# Design review: a minibinder against a Eubacteriales double zinc ribbon protein

A methionine projects from a helix of the target, a double zinc ribbon protein from Eubacteriales, its flexible, oily side chain set in a sequence rich in lysine and glutamate. All structures and binding effects described here were predicted by computation, and none was measured in a laboratory.

Target sequence: MNNIKNAINKSKEKVENIREINKLNKIINKAQNDKLKIFINAGMYIYEKVRKDEIVEKDLVELFKNIPEIDKTIYESTMEVSNIESKKEKICECGNVLDVDSNFCCKCGKKIEENKDTIKCEFCLSDIDYDSNFCGCCGKKIIKNV

Starting binder, 88 residues: NPNAAANPADIILVTTAARLLIAFIQLRRAQRRRNGDRDDRREDRRLARLERRAERLERRLDRLLRRGGTEEQVEEVRRAVQRVLDQV

Each round altered the template, meaning the best design up to that point.

## Round 1: P8V

Under P8V, predicted binding was unaffected. The starting binder had no reliable placement on the target. Valine in helix 1 lay against target Tyr75 and Gly136, but the substitution was not kept.

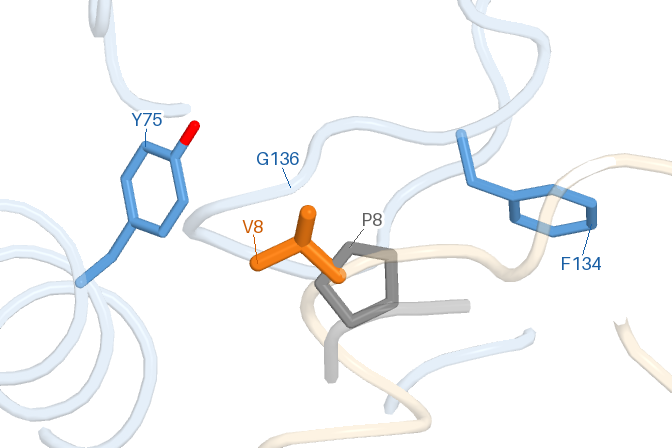
P8V beside target Tyr75 and Gly136, with the old side chain gray, the new one orange and target residues blue. In every panel, a dashed line is a polar contact in that particular model; the text counts only contacts that most of the models share.

## Round 2: T15R

Next to the template, the T15R variant was predicted to bind equally well. The long arginine in helix 1 only grazed target Thr78, and threonine stayed.

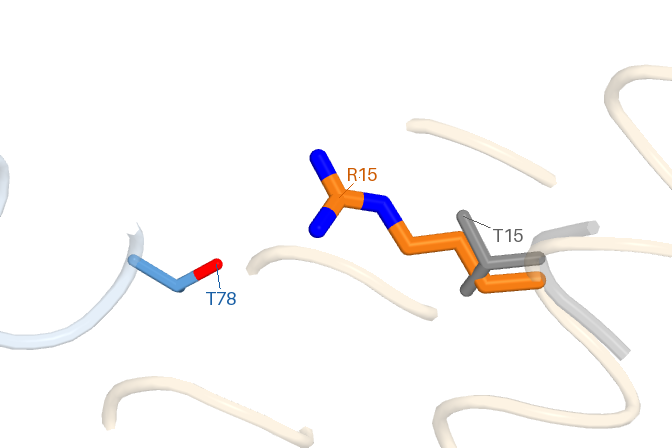
T15R with target Thr78.

## Round 3: N7Y

Under N7Y, the computed affinity did not move. The binder's placement was uncertain with either residue in this loop, leaving no contacts to interpret.

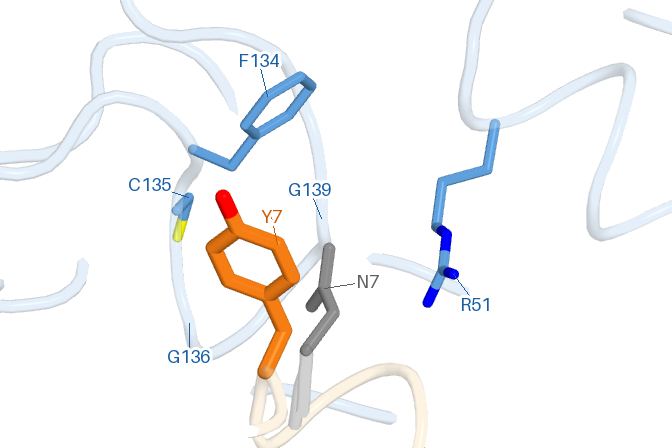
N7Y with target Arg51, Phe134 and Gly139.

## Round 4: R66Q

R66Q left the binder's modelled hold as it was. Removing this positive charge from helix 2 did not settle the binder's position, and the template stood.

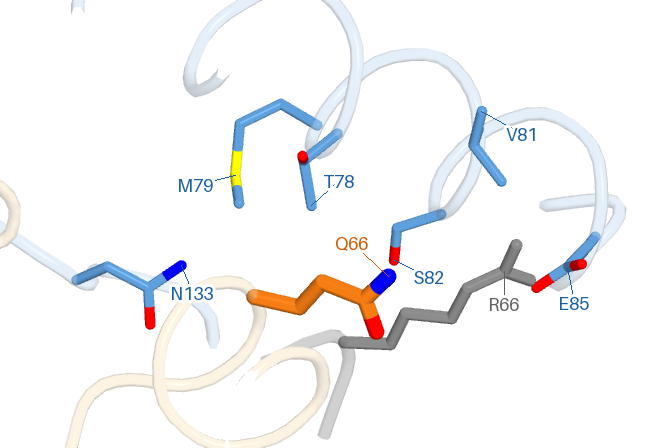
R66Q with target Met79, Ser82 and Glu85.

## Round 5: L13V+R28L

The affinity predicted for L13V+R28L showed no departure from the template. In helix 1, binder Val13 met target Tyr47 and binder Leu28 met target Asn33. Neither substitution was carried forward.

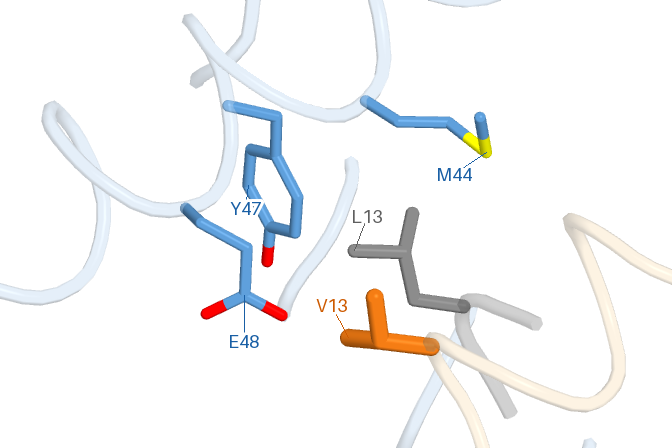
L13V with target Met44, Tyr47 and Glu48.

## Round 6: R78I

Under R78I, computed binding was unchanged. Trading a charged side chain for a hydrophobic one in helix 3 left the binding arrangement unresolved.

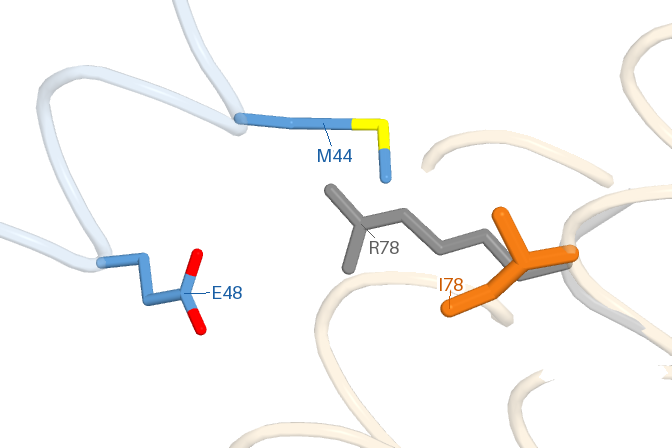
R78I with target Met44 and Glu48.

## Round 7: D10E

The D10E variant was expected to bind about as well as the template, still the starting sequence. The longer acid in helix 1 sat near target Glu48, a pairing of like charges unlikely to help.

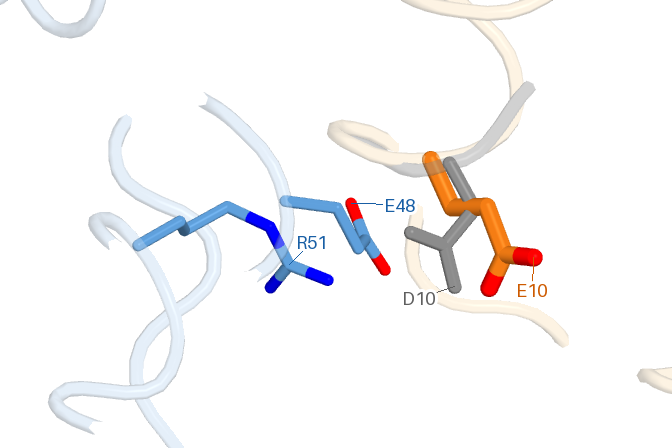
D10E with target Glu48 and Arg51.

## Round 8: L13F

Under L13F, the predicted affinity moved upward. Where the leucine design had lacked a dependable placement, Phe13 in helix 1 nestled against target Met44, Tyr47 and Glu48. A broad ring probably covered the methionine and tyrosine more fully than leucine or the earlier valine could. This variant became the template.

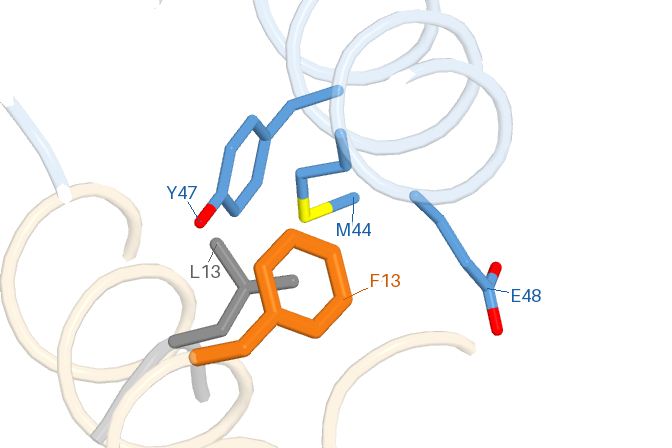
L13F with target Met44, Tyr47 and Glu48.

## Round 9: L85W

L85W left the modelled hold far tighter and was adopted. Leucine in helix 3 had rested against target Lys37 and made a backbone hydrogen bond to it. Tryptophan preserved both interactions and also reached target Ile40, its large ring plausibly suiting the surface formed by isoleucine and the lysine's hydrocarbon stem.

Elsewhere, binder Leu20 gained contact with target Met44, while binder Phe24 parted from target Ile40. Hydrogen bonds from binder Gln82 to target Asn41 and from the binder's Asp86 backbone to target Lys37 disappeared. Better nonpolar packing apparently outweighed those losses.

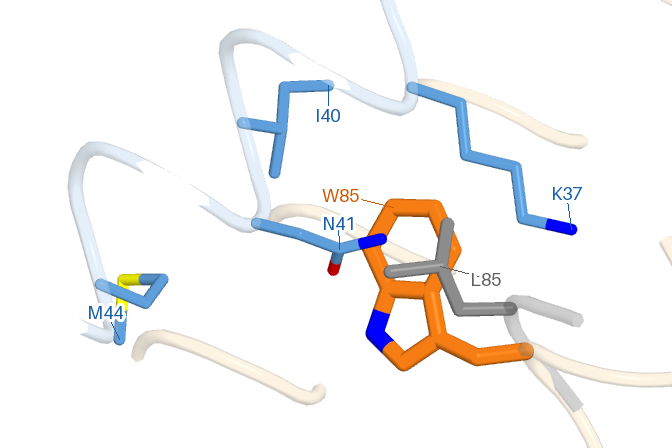
L85W with target Lys37, Ile40, Asn41 and Met44.

## Round 10: F13W+D86Q

The affinity computed for F13W+D86Q marked a decline from the template, and both substitutions were dropped. Binder Trp13 retained the contacts with target Met44, Tyr47 and Glu48 and added a hydrogen bond to Glu48. Position 86 in helix 3 merely brushed target Lys37 before and after. The contacts did not explain the decline, and neither substitution could be singled out.

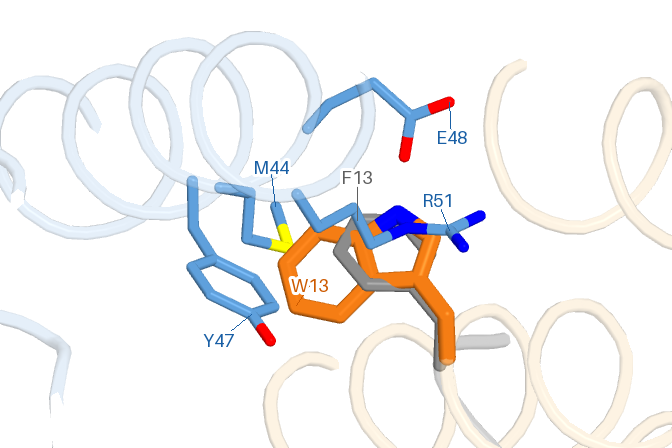
F13W with target Met44, Tyr47, Glu48 and Arg51.

## Round 11: L65D

Under L65D, predicted binding was worse. Leucine in helix 2 had covered target Tyr75 and Thr78, whereas aspartate scarcely reached Thr78. A short, charged side chain was probably a poor partner for that largely nonpolar patch.

Binder Asn7 also lost target Phe134 and Gly139, hydrogen bonding instead to the backbone of target Cys135, and binder Ala9 formed a backbone hydrogen bond with target Gly136. The template kept leucine.

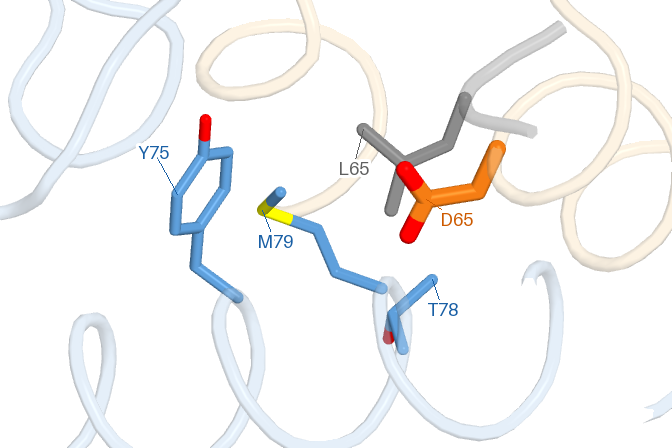
L65D with target Tyr75, Thr78 and Met79.

## Round 12: D40K+R66S

Next to the template, the D40K+R66S variant was predicted to bind worse and was set aside. Helix 2 lost the salt bridges from binder Asp40 to target Lys26 and from binder Arg66 to target Glu85. The new lysine found no lasting partner, and the serine only skimmed target Met79 and Ser82, although binder Ile12 gained contact with target Asp71. Lost charge pairing was the likely cause, with each bridge's share unknown.

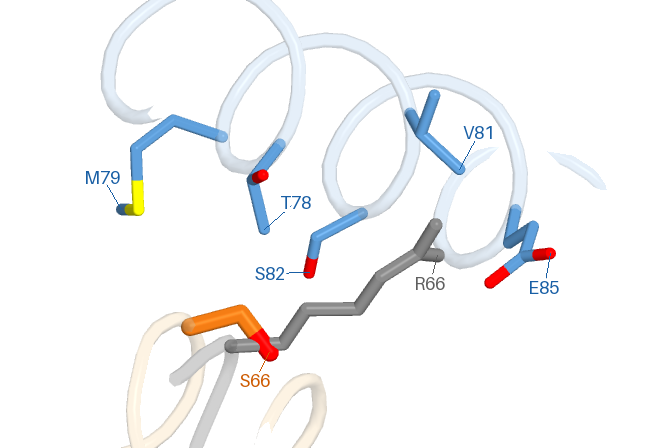
R66S with target Met79, Ser82 and Glu85.

## Round 13: N7D+R66Y

Under N7D+R66Y, the modelled affinity moved downward. Binder Asn7 had lain against target Phe134 and Gly139, hydrogen bonding to the latter's backbone; aspartate instead formed a salt bridge with target Arg51. Binder Tyr66 replaced the bridge to target Glu85 with packing against Met79, Ser82 and Asn83, and binder Asp62 met target Thr78.

Neither substitution was kept. Losing the Glu85 bridge was common to this round and the previous one, which suggested that it mattered without isolating its effect.

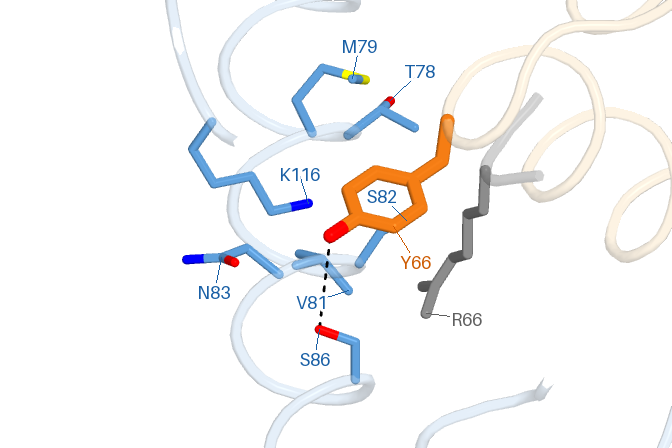
R66Y with target Met79, Ser82 and Asn83.

## Round 14: A17W+R46H

A17W+R46H left the predicted hold tighter, and both substitutions entered the template. Alanine in helix 1 had hardly reached target Met44, while tryptophan lay against it and hydrogen bonded to target Asn41. An indole offers both a flat face for methionine and an NH for a polar neighbor. Position 46 in helix 2 had no persistent target contact as either residue, so Trp17 was the likelier contributor, though it was never tested alone.

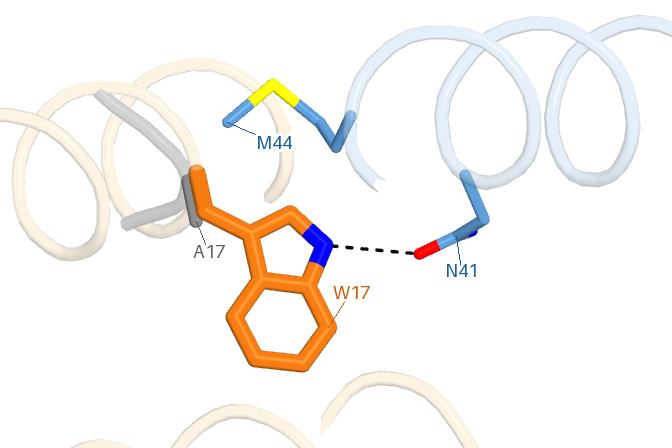
A17W with target Asn41 and Met44.

## Round 15: F13T+W85A

The affinity predicted for F13T+W85A showed a steep decline from the template. Small side chains replaced the ring against target Met44, Tyr47 and Glu48 and the ring against target Lys37 and Ile40, and the binder could no longer be placed reliably. This agreed with the earlier gains from each ring, although the loss could not be divided between them. Both rings stayed.

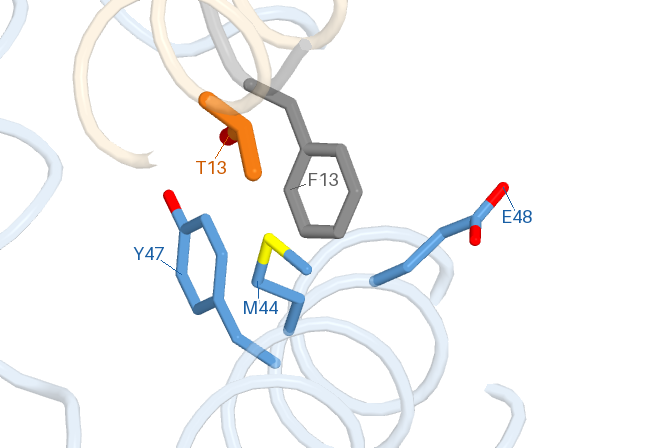
F13T with target Met44, Tyr47 and Glu48.

## Round 16: A6I

Under A6I, modelled binding was unaffected. The loop alanine had only a glancing contact with target Phe134, and isoleucine made no consistent contact. The extra bulk apparently had nothing to cover and was not retained.

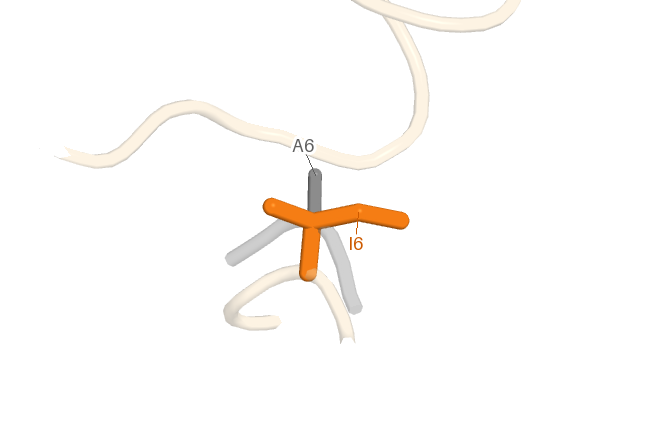
A6I, with no target residue near enough to be drawn.

## Round 17: F24Y

The F24Y variant was computed to bind as well as the template. Both rings in helix 1 lay along target Asn33, Leu36 and Lys37, and tyrosine added a hydrogen bond to the Asn33 backbone. That bond may only have repaid the cost of taking the hydroxyl out of water. Phenylalanine remained.

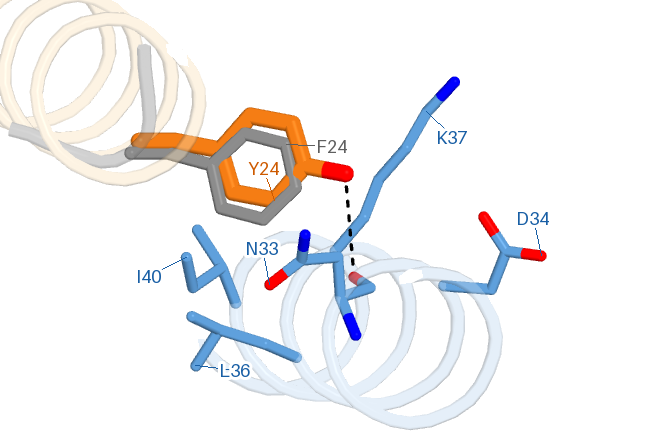
F24Y with target Asn33, Leu36 and Lys37.

## Round 18: D40E

Under D40E, the expected affinity did not move. Glutamate preserved the salt bridge to target Lys26, while binder Asp37 in the adjoining loop lost its own bridge to that lysine. Either acid seemed adequate, and aspartate stayed.

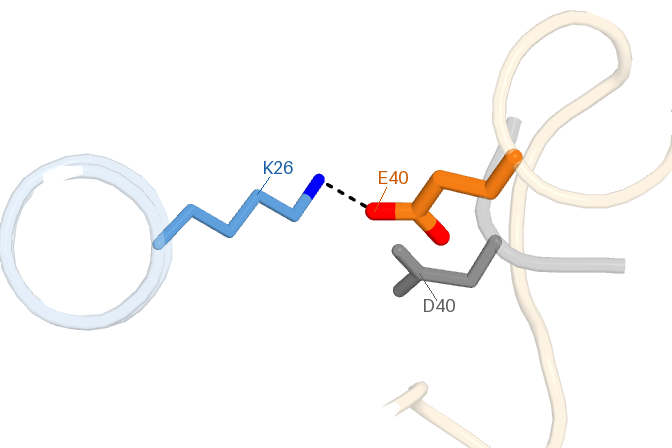
D40E with target Lys26.

## Round 19: F13Y

F13Y left the predicted hold as it was and was not adopted. Tyrosine maintained the packing against target Met44, Tyr47 and Glu48, reached Arg51 and hydrogen bonded to the Met44 backbone. The six-membered ring shared with phenylalanine appeared to supply most of the benefit.

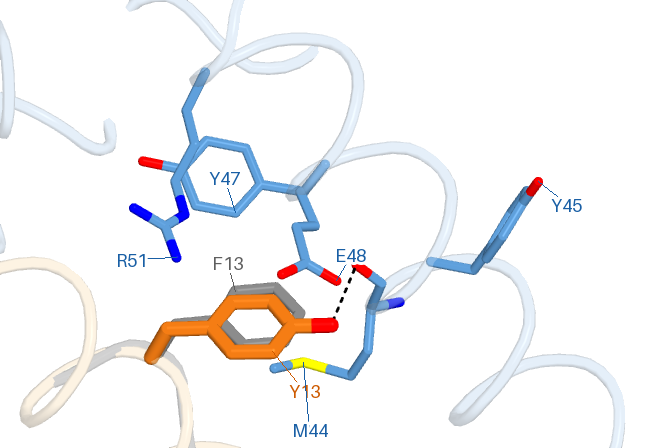
F13Y with target Met44, Tyr47, Glu48 and Arg51.

## The resulting design

The best design carried L13F+A17W+R46H+L85W. It was predicted to bind far better than the starting binder, with a confidently modelled interface.

Final sequence: NPNAAANPADIIFVTTWARLLIAFIQLRRAQRRRNGDRDDRREDRHLARLERRAERLERRLDRLLRRGGTEEQVEEVRRAVQRVWDQV

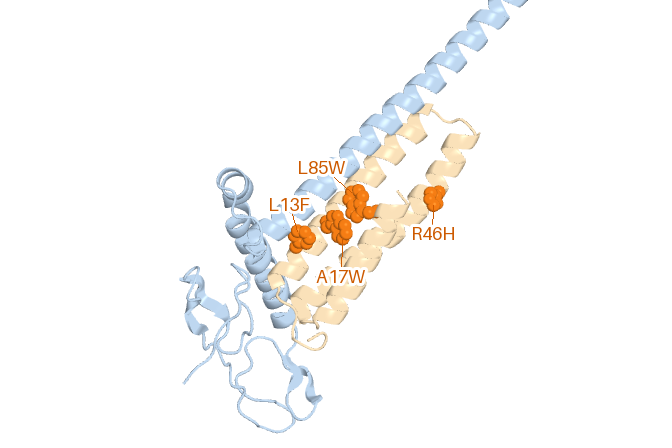
The whole final complex, with the target pale blue, the binder pale orange and side chains that differ from the start as orange spheres.

## What this target wants from a binder

The predictions favored aromatic side chains along the target helix from Lys37 to Glu48. The clearest evidence supported binder Trp85 against target Lys37 and Ile40, and phenylalanine or tyrosine at binder position 13 against target Met44 and Tyr47. Binder Trp17 probably added to this at target Asn41 and Met44. Binder Thr16 and Leu20 also bordered that methionine, and position 24 accepted phenylalanine or tyrosine.

Around this core, the predictions favored hydrophobic binder Leu65 against target Tyr75 and Thr78. Less certainly, since the losses came from paired substitutions, they favored an acid at binder position 40 for target Lys26, binder Arg66 for target Glu85, and binder Asn7 beside target Phe134. The final model also paired binder Asp10 with target Arg51 and binder Arg78 with target Glu48. Neutral results obtained before the binder had a settled placement said little about such contacts.

The changes to avoid, by these predictions, were shrinking binder positions 13 and 85 together, placing aspartate at 65, and the combinations F13W+D86Q, D40K+R66S and N7D+R66Y. Extra hydrogen bonds from rings that were already well seated brought no predicted gain.